Student: The target is methylated-DNA--[protein]-cysteine S-methyltransferase from an Opitutae bacterium: MEIYYAETPVGNVRITCTYEAVIEVEFIEGHITGRPTTIPKALQSVLRGRQMDDGRGLLSRGTEFQQLVWSTLLKVPFGQTVSYGRIAALLGGKEKARAVGSAVGANPVAILIPCHRILPASDKIGKYRWGVDEKKSLLDWEKVNKHESQLFKSFHRI

The starting design is a 91-residue minibinder: SRNVKLTRKEKEDVFKDLYFILAVAQVKLDHTEGLPEKRRKLARLVRIFKRYKREFDEVPDGEGVDFDDYSEKFTQELAKEYHRQLAERNQ

The predicted pose of the binder on its target:
Amino acid sequence: MEIYYAETPVGNVRITCTYEAVIEVEFIEGHITGRPTTIPKALQSVLRGRQMDDGRGLLSRGTEFQQLVWSTLLKVPFGQTVSYGRIAALLGGKEKARAVGSAVGANPVAILIPCHRILPASDKIGKYRWGVDEKKSLLDWEKVNKHESQLFKSFHRI
Amino acid sequence: SRNVKLTRKEKEDVFKDLYFILAVAQVKLDHTEGLPEKRRKLARLVRIFKRYKREFDEVPDGEGVDFDDYSEKFTQELAKEYHRQLAERNQ
Repeated sequence: MEIYYAETPVGNVRITCTYEAVIEVEFIEGHITGRPTTIPKALQSVLRGRQMDDGRGLLSRGTEFQQLVWSTLLKVPFGQTVSYGRIAALLGGKEKARAVGSAVGANPVAILIPCHRILPASDKIGKYRWGVDEKKSLLDWEKVNKHESQLFKSFHRI
Repeated sequence: SRNVKLTRKEKEDVFKDLYFILAVAQVKLDHTEGLPEKRRKLARLVRIFKRYKREFDEVPDGEGVDFDDYSEKFTQELAKEYHRQLAERNQ
């Protein structure tokens, strides 16, 4: 189990991983600590490459339903959004929207499992586990960029 | 639904949602089936998608298209095929 810190366009993050898979990404407050480092070769594609829509390089832990929702979120393209109700309808019915929202809120991997791309039908920003400001910043950043490469920079470790 | 004139780029944007529907069907199959059965069943869903895309691509640029109706029909046909595949599994 390894911990890295990195910069993103919208805030600093702590990354928990194995040698070959990311387990958690969470926004942190304050400055990055530790010393500059490189990341393992096996993590280069998931942390420096294009969005992986098949979950390669991720090892998220959750219930079977959470895993289904998170795998579905991976299919939402960079720069696009989808409603909670739309996801629920595709997964078995609109009555599941509350359960979908709960699973979205339980996402352990900020950015790489793109729960920021899920919005309520009211066209409002909605909730985000790490704060509405981070969600808005991510969405705004995705609108002006063509792809997510170079999203994580300046890796450090303690 | 509305009937709108679409450029080629707008037609491709319309199919982003349809690609998403197909991708979610794949996710559901990944969580329920072994690889050989998943591959066969996904191929059937892909054929449905390709037929709808071909029919949509055959509409000349600038001609009116009721995208909401097209997307709904595609979604319903994919759902029907997916549920038919589930009924086969239980036999």

Where do they meet?

Tutor: The site is mostly helical, with the target's hydrophobic L68, V76, I87, L90 and L91 among charged residues such as E64, K75 and R86. The binder lays helix 1 across it, from D17, which pairs with target R86, to H31, beside target Q67 and L68. All structures and binding outcomes here are computed, not measured.

Student: What is the verdict on K28V with F56I?

Tutor: Beneficial, as predicted, and both carry forward. In helix 1, K28 hydrogen-bonds to the backbone of target L90 and rests against L91, whereas valine only grazes these and L68. Binder Y82 now packs against L90 and takes over the hydrogen bond, perhaps because valine leaves room. Position 56, in helix 2, makes no lasting contact, though either substitution could contribute.

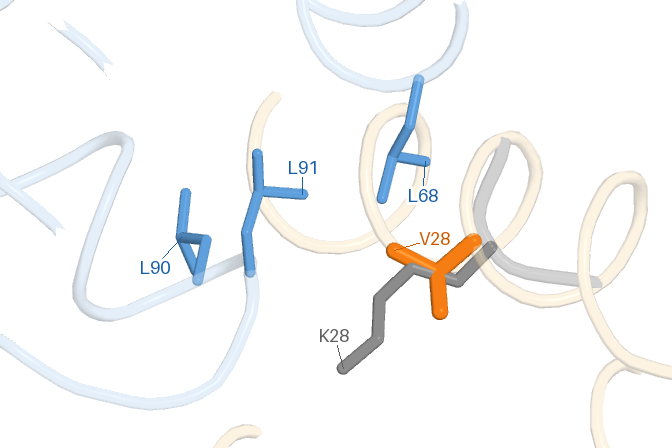
K28V near target L68, L90 and L91, with the old side chain gray, the new one orange and target residues blue. In every panel, a dashed line is a polar contact in that particular model; some don't hold up in repeat predictions, and the text doesn't count them.

Student: What do F20Y and A23V do to the interaction?

Tutor: They are predicted to loosen it greatly. Binder F20 nestles among target K75, V76, V82, I87 and L90, and A23 touches K75, but the mutant has no reliable placement. A hydroxyl may suit that greasy patch poorly, or valine may crowd K75.

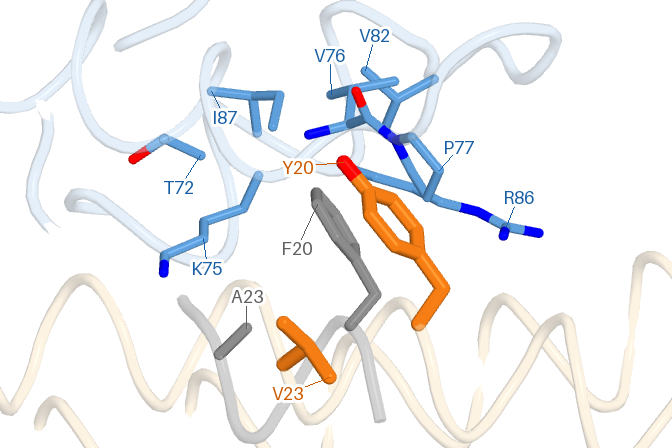
F20Y and A23V with target T72, K75, V76, P77, V82, R86 and I87.

Student: Is A23F with V27G beneficial, detrimental or neutral?

Tutor: Strongly detrimental in the prediction. Both original residues lean on target K75, V27 also meets target S71, and no dependable complex emerges without them. Glycine removes packing and tends to weaken helices, while phenylalanine may be too bulky.

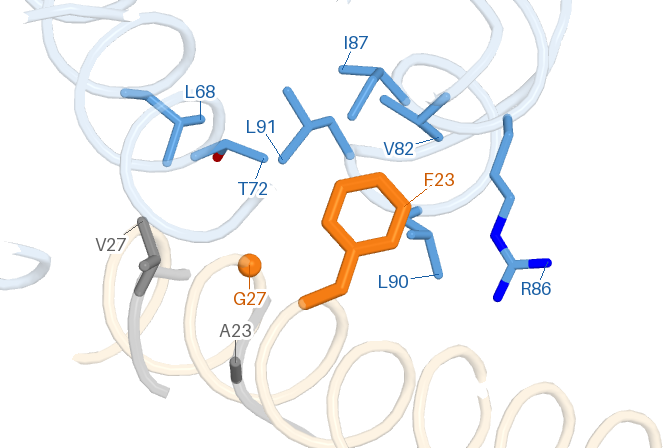
A23F and V27G laid onto the earlier pose, with target residues including L68, T72, I87 and L90.

Student: And the verdict on A23S with Y82R?

Tutor: Computed to be beneficial, so both join the best design so far. Serine stays small and keeps alanine's contact with target K75. In helix 3, R82 gives up tyrosine's packing and hydrogen bond with target L90, and binder F20 loses target I87. These contacts don't explain the gain.

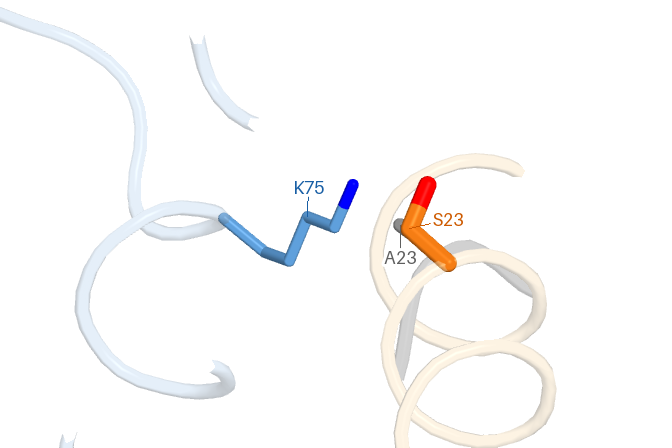
A23S beside target K75.

Student: How do F20L and V24K affect the interaction?

Tutor: They loosen it sharply in the model. F20's contacts with target K75, V76, V82 and L90, and V24's with T72 and L90, give way to an uncertain pose. Burying lysine's charge is a plausible cause, though leucine may share the blame.

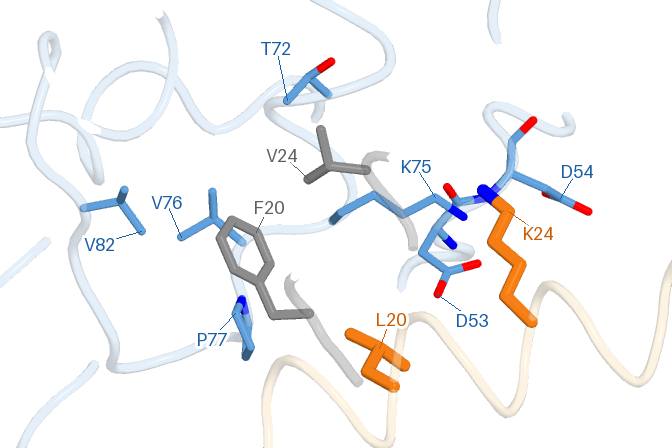
F20L and V24K laid onto the earlier pose, with target residues including T72, K75, V76 and V82.

Student: Which label fits F20R with S23D?

Tutor: Detrimental, by a large predicted margin. The mutant cannot be placed with confidence. Aspartate might seem a good partner for target K75, which S23 touches, but arginine brings charge into F20's largely hydrophobic surroundings, which may outweigh any attraction.

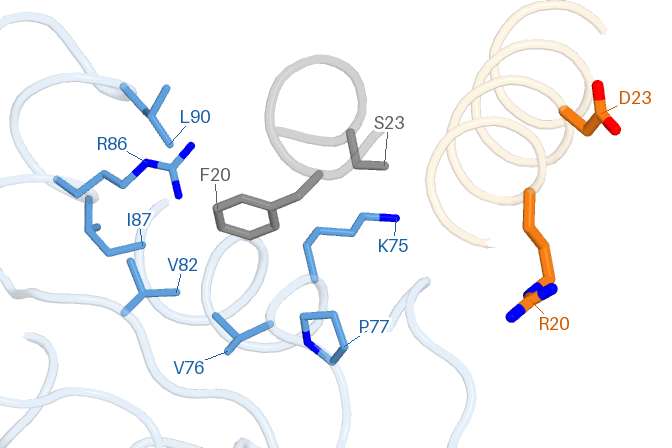
F20R and S23D laid onto the earlier pose, with target residues including K75, V76, R86 and L90.

Student: Your verdict on D17E with F20I?

Tutor: Predicted to be beneficial, and both are kept. E17 preserves the salt bridge to target R86, while I20 leaves phenylalanine's partners for P77 and Q80 in a target loop. The pose shifts: binder I21 trades target L90 for R86, V24 gains target I87, and V28 settles against target L91. The helix may simply sit better this way.

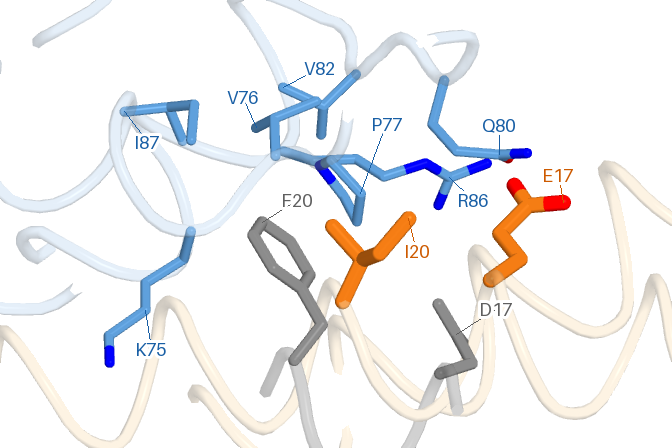
F20I and D17E with target residues including V76, P77, Q80 and R86.

Student: Say what D13E and H31Y do to the interaction.

Tutor: Nothing notable; it is expected to hold, and neither is adopted. H31 hydrogen-bonds to target E64 and packs against E64 and L68. Tyrosine keeps L68 and bonds to target S71 instead, apparently an even trade. Earlier in helix 1, position 13 goes from no stable contact to brushing target Q80 and K146.

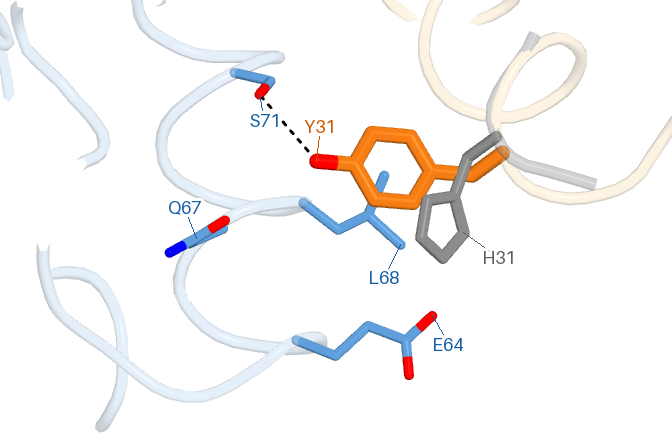
H31Y with target E64, Q67, L68 and S71.

Student: Choose a label for H31Y with the binder's S71A.

Tutor: Neutral, by prediction, so the design stays unchanged. This time tyrosine mimics histidine, bonding to target E64 and lying against L68. Binder position 71, in helix 3, only skims target R86 as either serine or alanine.

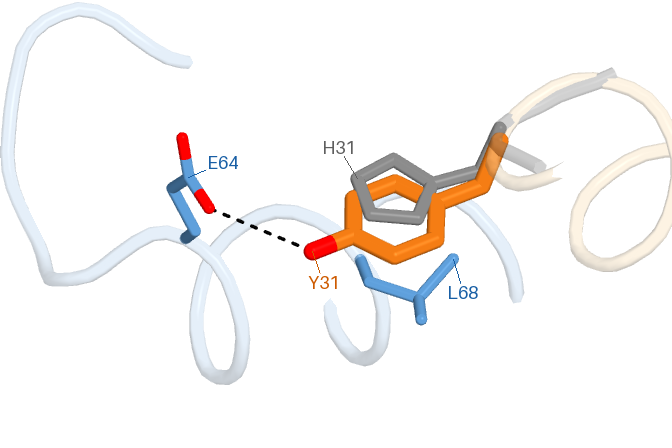
H31Y with target E64 and L68.

Student: What is the verdict on K16E with Q26E?

Tutor: Heavily detrimental in the model. Neither helix 1 position has a steady partner beforehand. E16 gains a hydrogen bond to target Q80, E26 gains nothing, and binder H31 loses its bond to target E64. That hardly explains so large a drop; the added negative charge may be unfavorable.

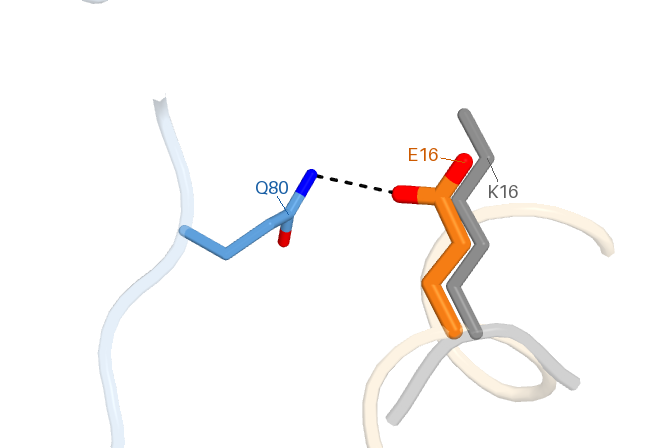
K16E beside target Q80.

Student: What happens to the interaction with H31Y and H83K?

Tutor: It is predicted to hold, and neither carries forward. Tyrosine again exchanges the bond to target E64 for one to target S71 while keeping L68. In helix 3, K83 just reaches target G92, where histidine has no lasting contact.

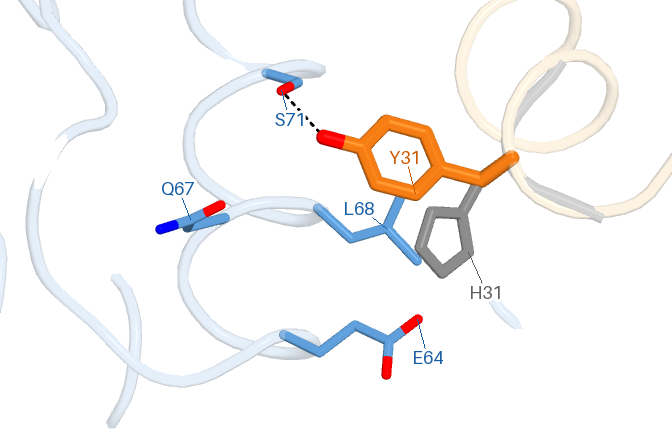
H31Y among target E64, Q67, L68 and S71.

Student: Beneficial, detrimental or neutral for V24I with A25P?

Tutor: Severely detrimental, as computed. V24 sits against target T72, I87 and L90, and A25 grazes L90, but the mutant finds no convincing pose. Proline is the likelier culprit, since it interrupts backbone hydrogen bonding within a helix.

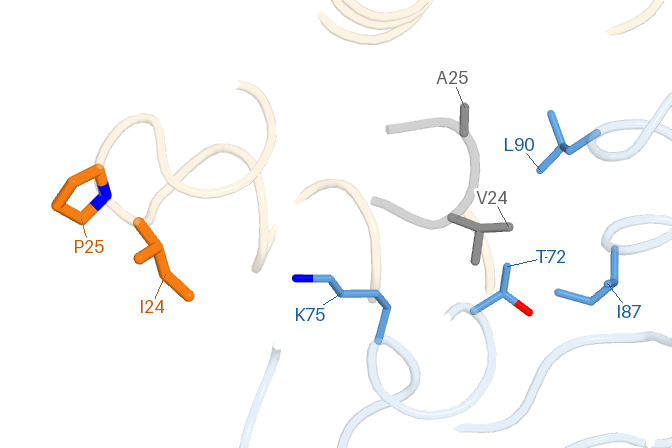
V24I and A25P laid onto the earlier pose, with target T72, K75, I87 and L90.

Student: And the verdict on V24I with H31Y?

Tutor: Neutral in the prediction, so neither is kept. I24 retains target T72 and L90 and swaps I87 for V82, while binder I21 regains L90. Y31 touches target L68 and bonds to target S71 in place of E64. Isoleucine is tolerated here, which strengthens the case against proline in the previous mutant.

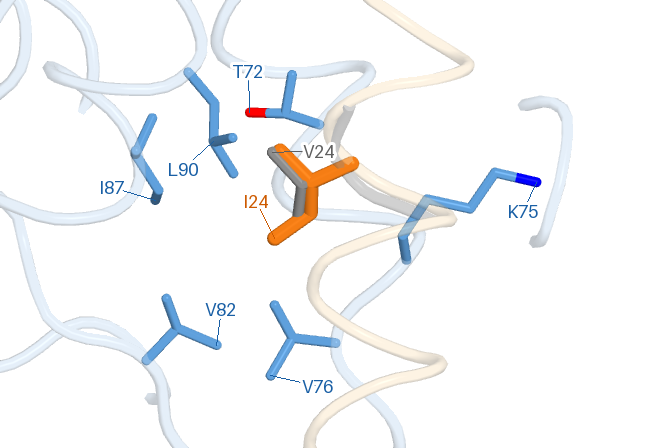
V24I with target T72, K75, V76, V82, I87 and L90.

Student: What do N3R and E17D do to the interaction?

Tutor: Nothing notable in the model, and the best design so far stands. Position 3, in the binder's first strand, has no steady contact either way. Both acids at 17 reach target R86, suggesting that charge matters more than length, and that F20I drives the earlier gain alongside D17E.

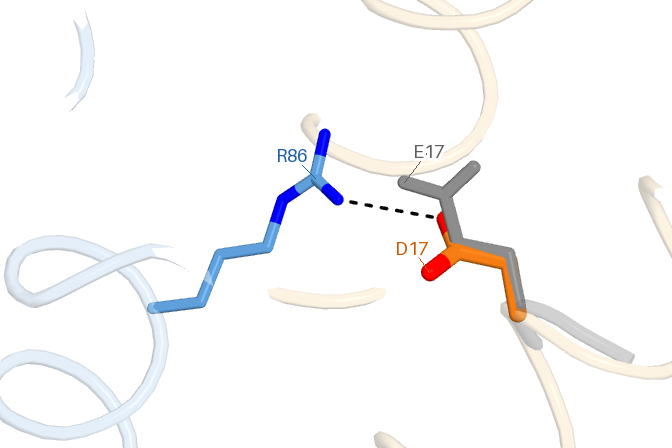
E17D beside target R86.

Student: Which label goes to E17D with S23L?

Tutor: Neutral, as predicted, and neither is adopted. D17 keeps the bridge to target R86, and L23 adds target L151 to K75. Binder K16 gains a salt bridge to target E148 and packing with F152, and I20 picks up target V76, but binder T75 loses target L90. Extra contacts need not make a better design.

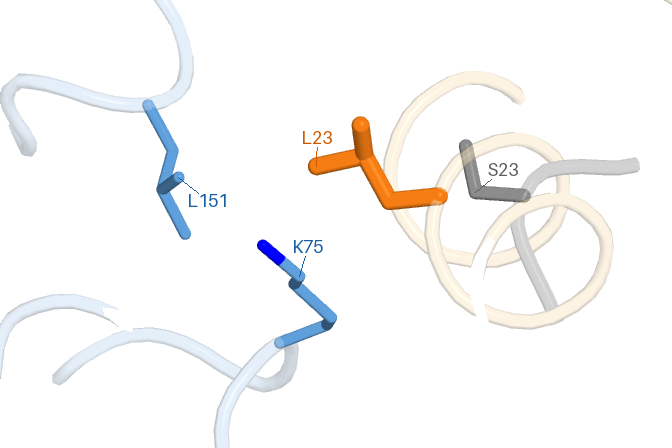
S23L with target K75 and L151.

Student: So which design is best overall?

Tutor: The one carrying D17E, F20I, A23S, K28V, F56I and Y82R: SRNVKLTRKEKEDVFKELYIILSVAQVVLDHTEGLPEKRRKLARLVRIFKRYKREIDEVPDGEGVDFDDYSEKFTQELAKERHRQLAERNQ

It is predicted to be far better than the start, with a confidently modelled interface.

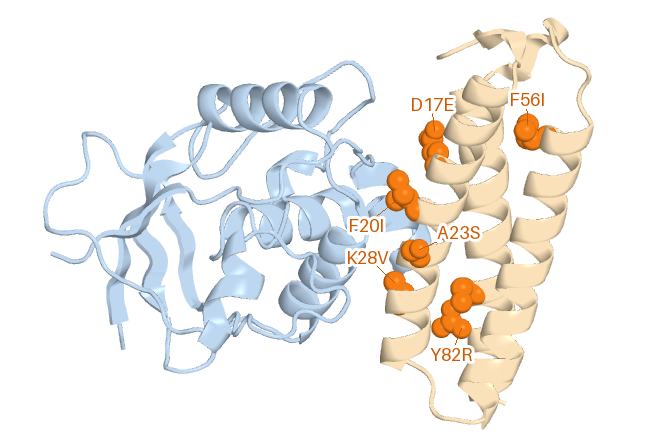
The whole final complex, with the target pale blue, the binder pale orange and side chains that differ from the start as orange spheres.

Student: What does this target want from a binder?

Tutor: The predictions favor an unbroken helix with compact hydrophobic side chains along one face: I20 on target P77 and Q80, I21 on R86, V24 on T72, I87 and L90, V27 on S71, T72 and K75, and V28 on L91. Serine suffices at binder position 23, beside target K75, and leucine also fits.

Polar contacts flank that face. Either acid at 17 pairs with target R86, and histidine or tyrosine at 31 offers a hydrogen bond while covering target L68. From helix 3, binder E72 forms salt bridges with target R86 and K94, and binder T75 rests on R86 and L90.

The predictions disfavor mutants with positive charge at 20 or 24, proline at 25, or acids at both 16 and 26, as well as F20Y with A23V and A23F with V27G. Each warning comes from paired substitutions, so blame on any single residue remains an inference.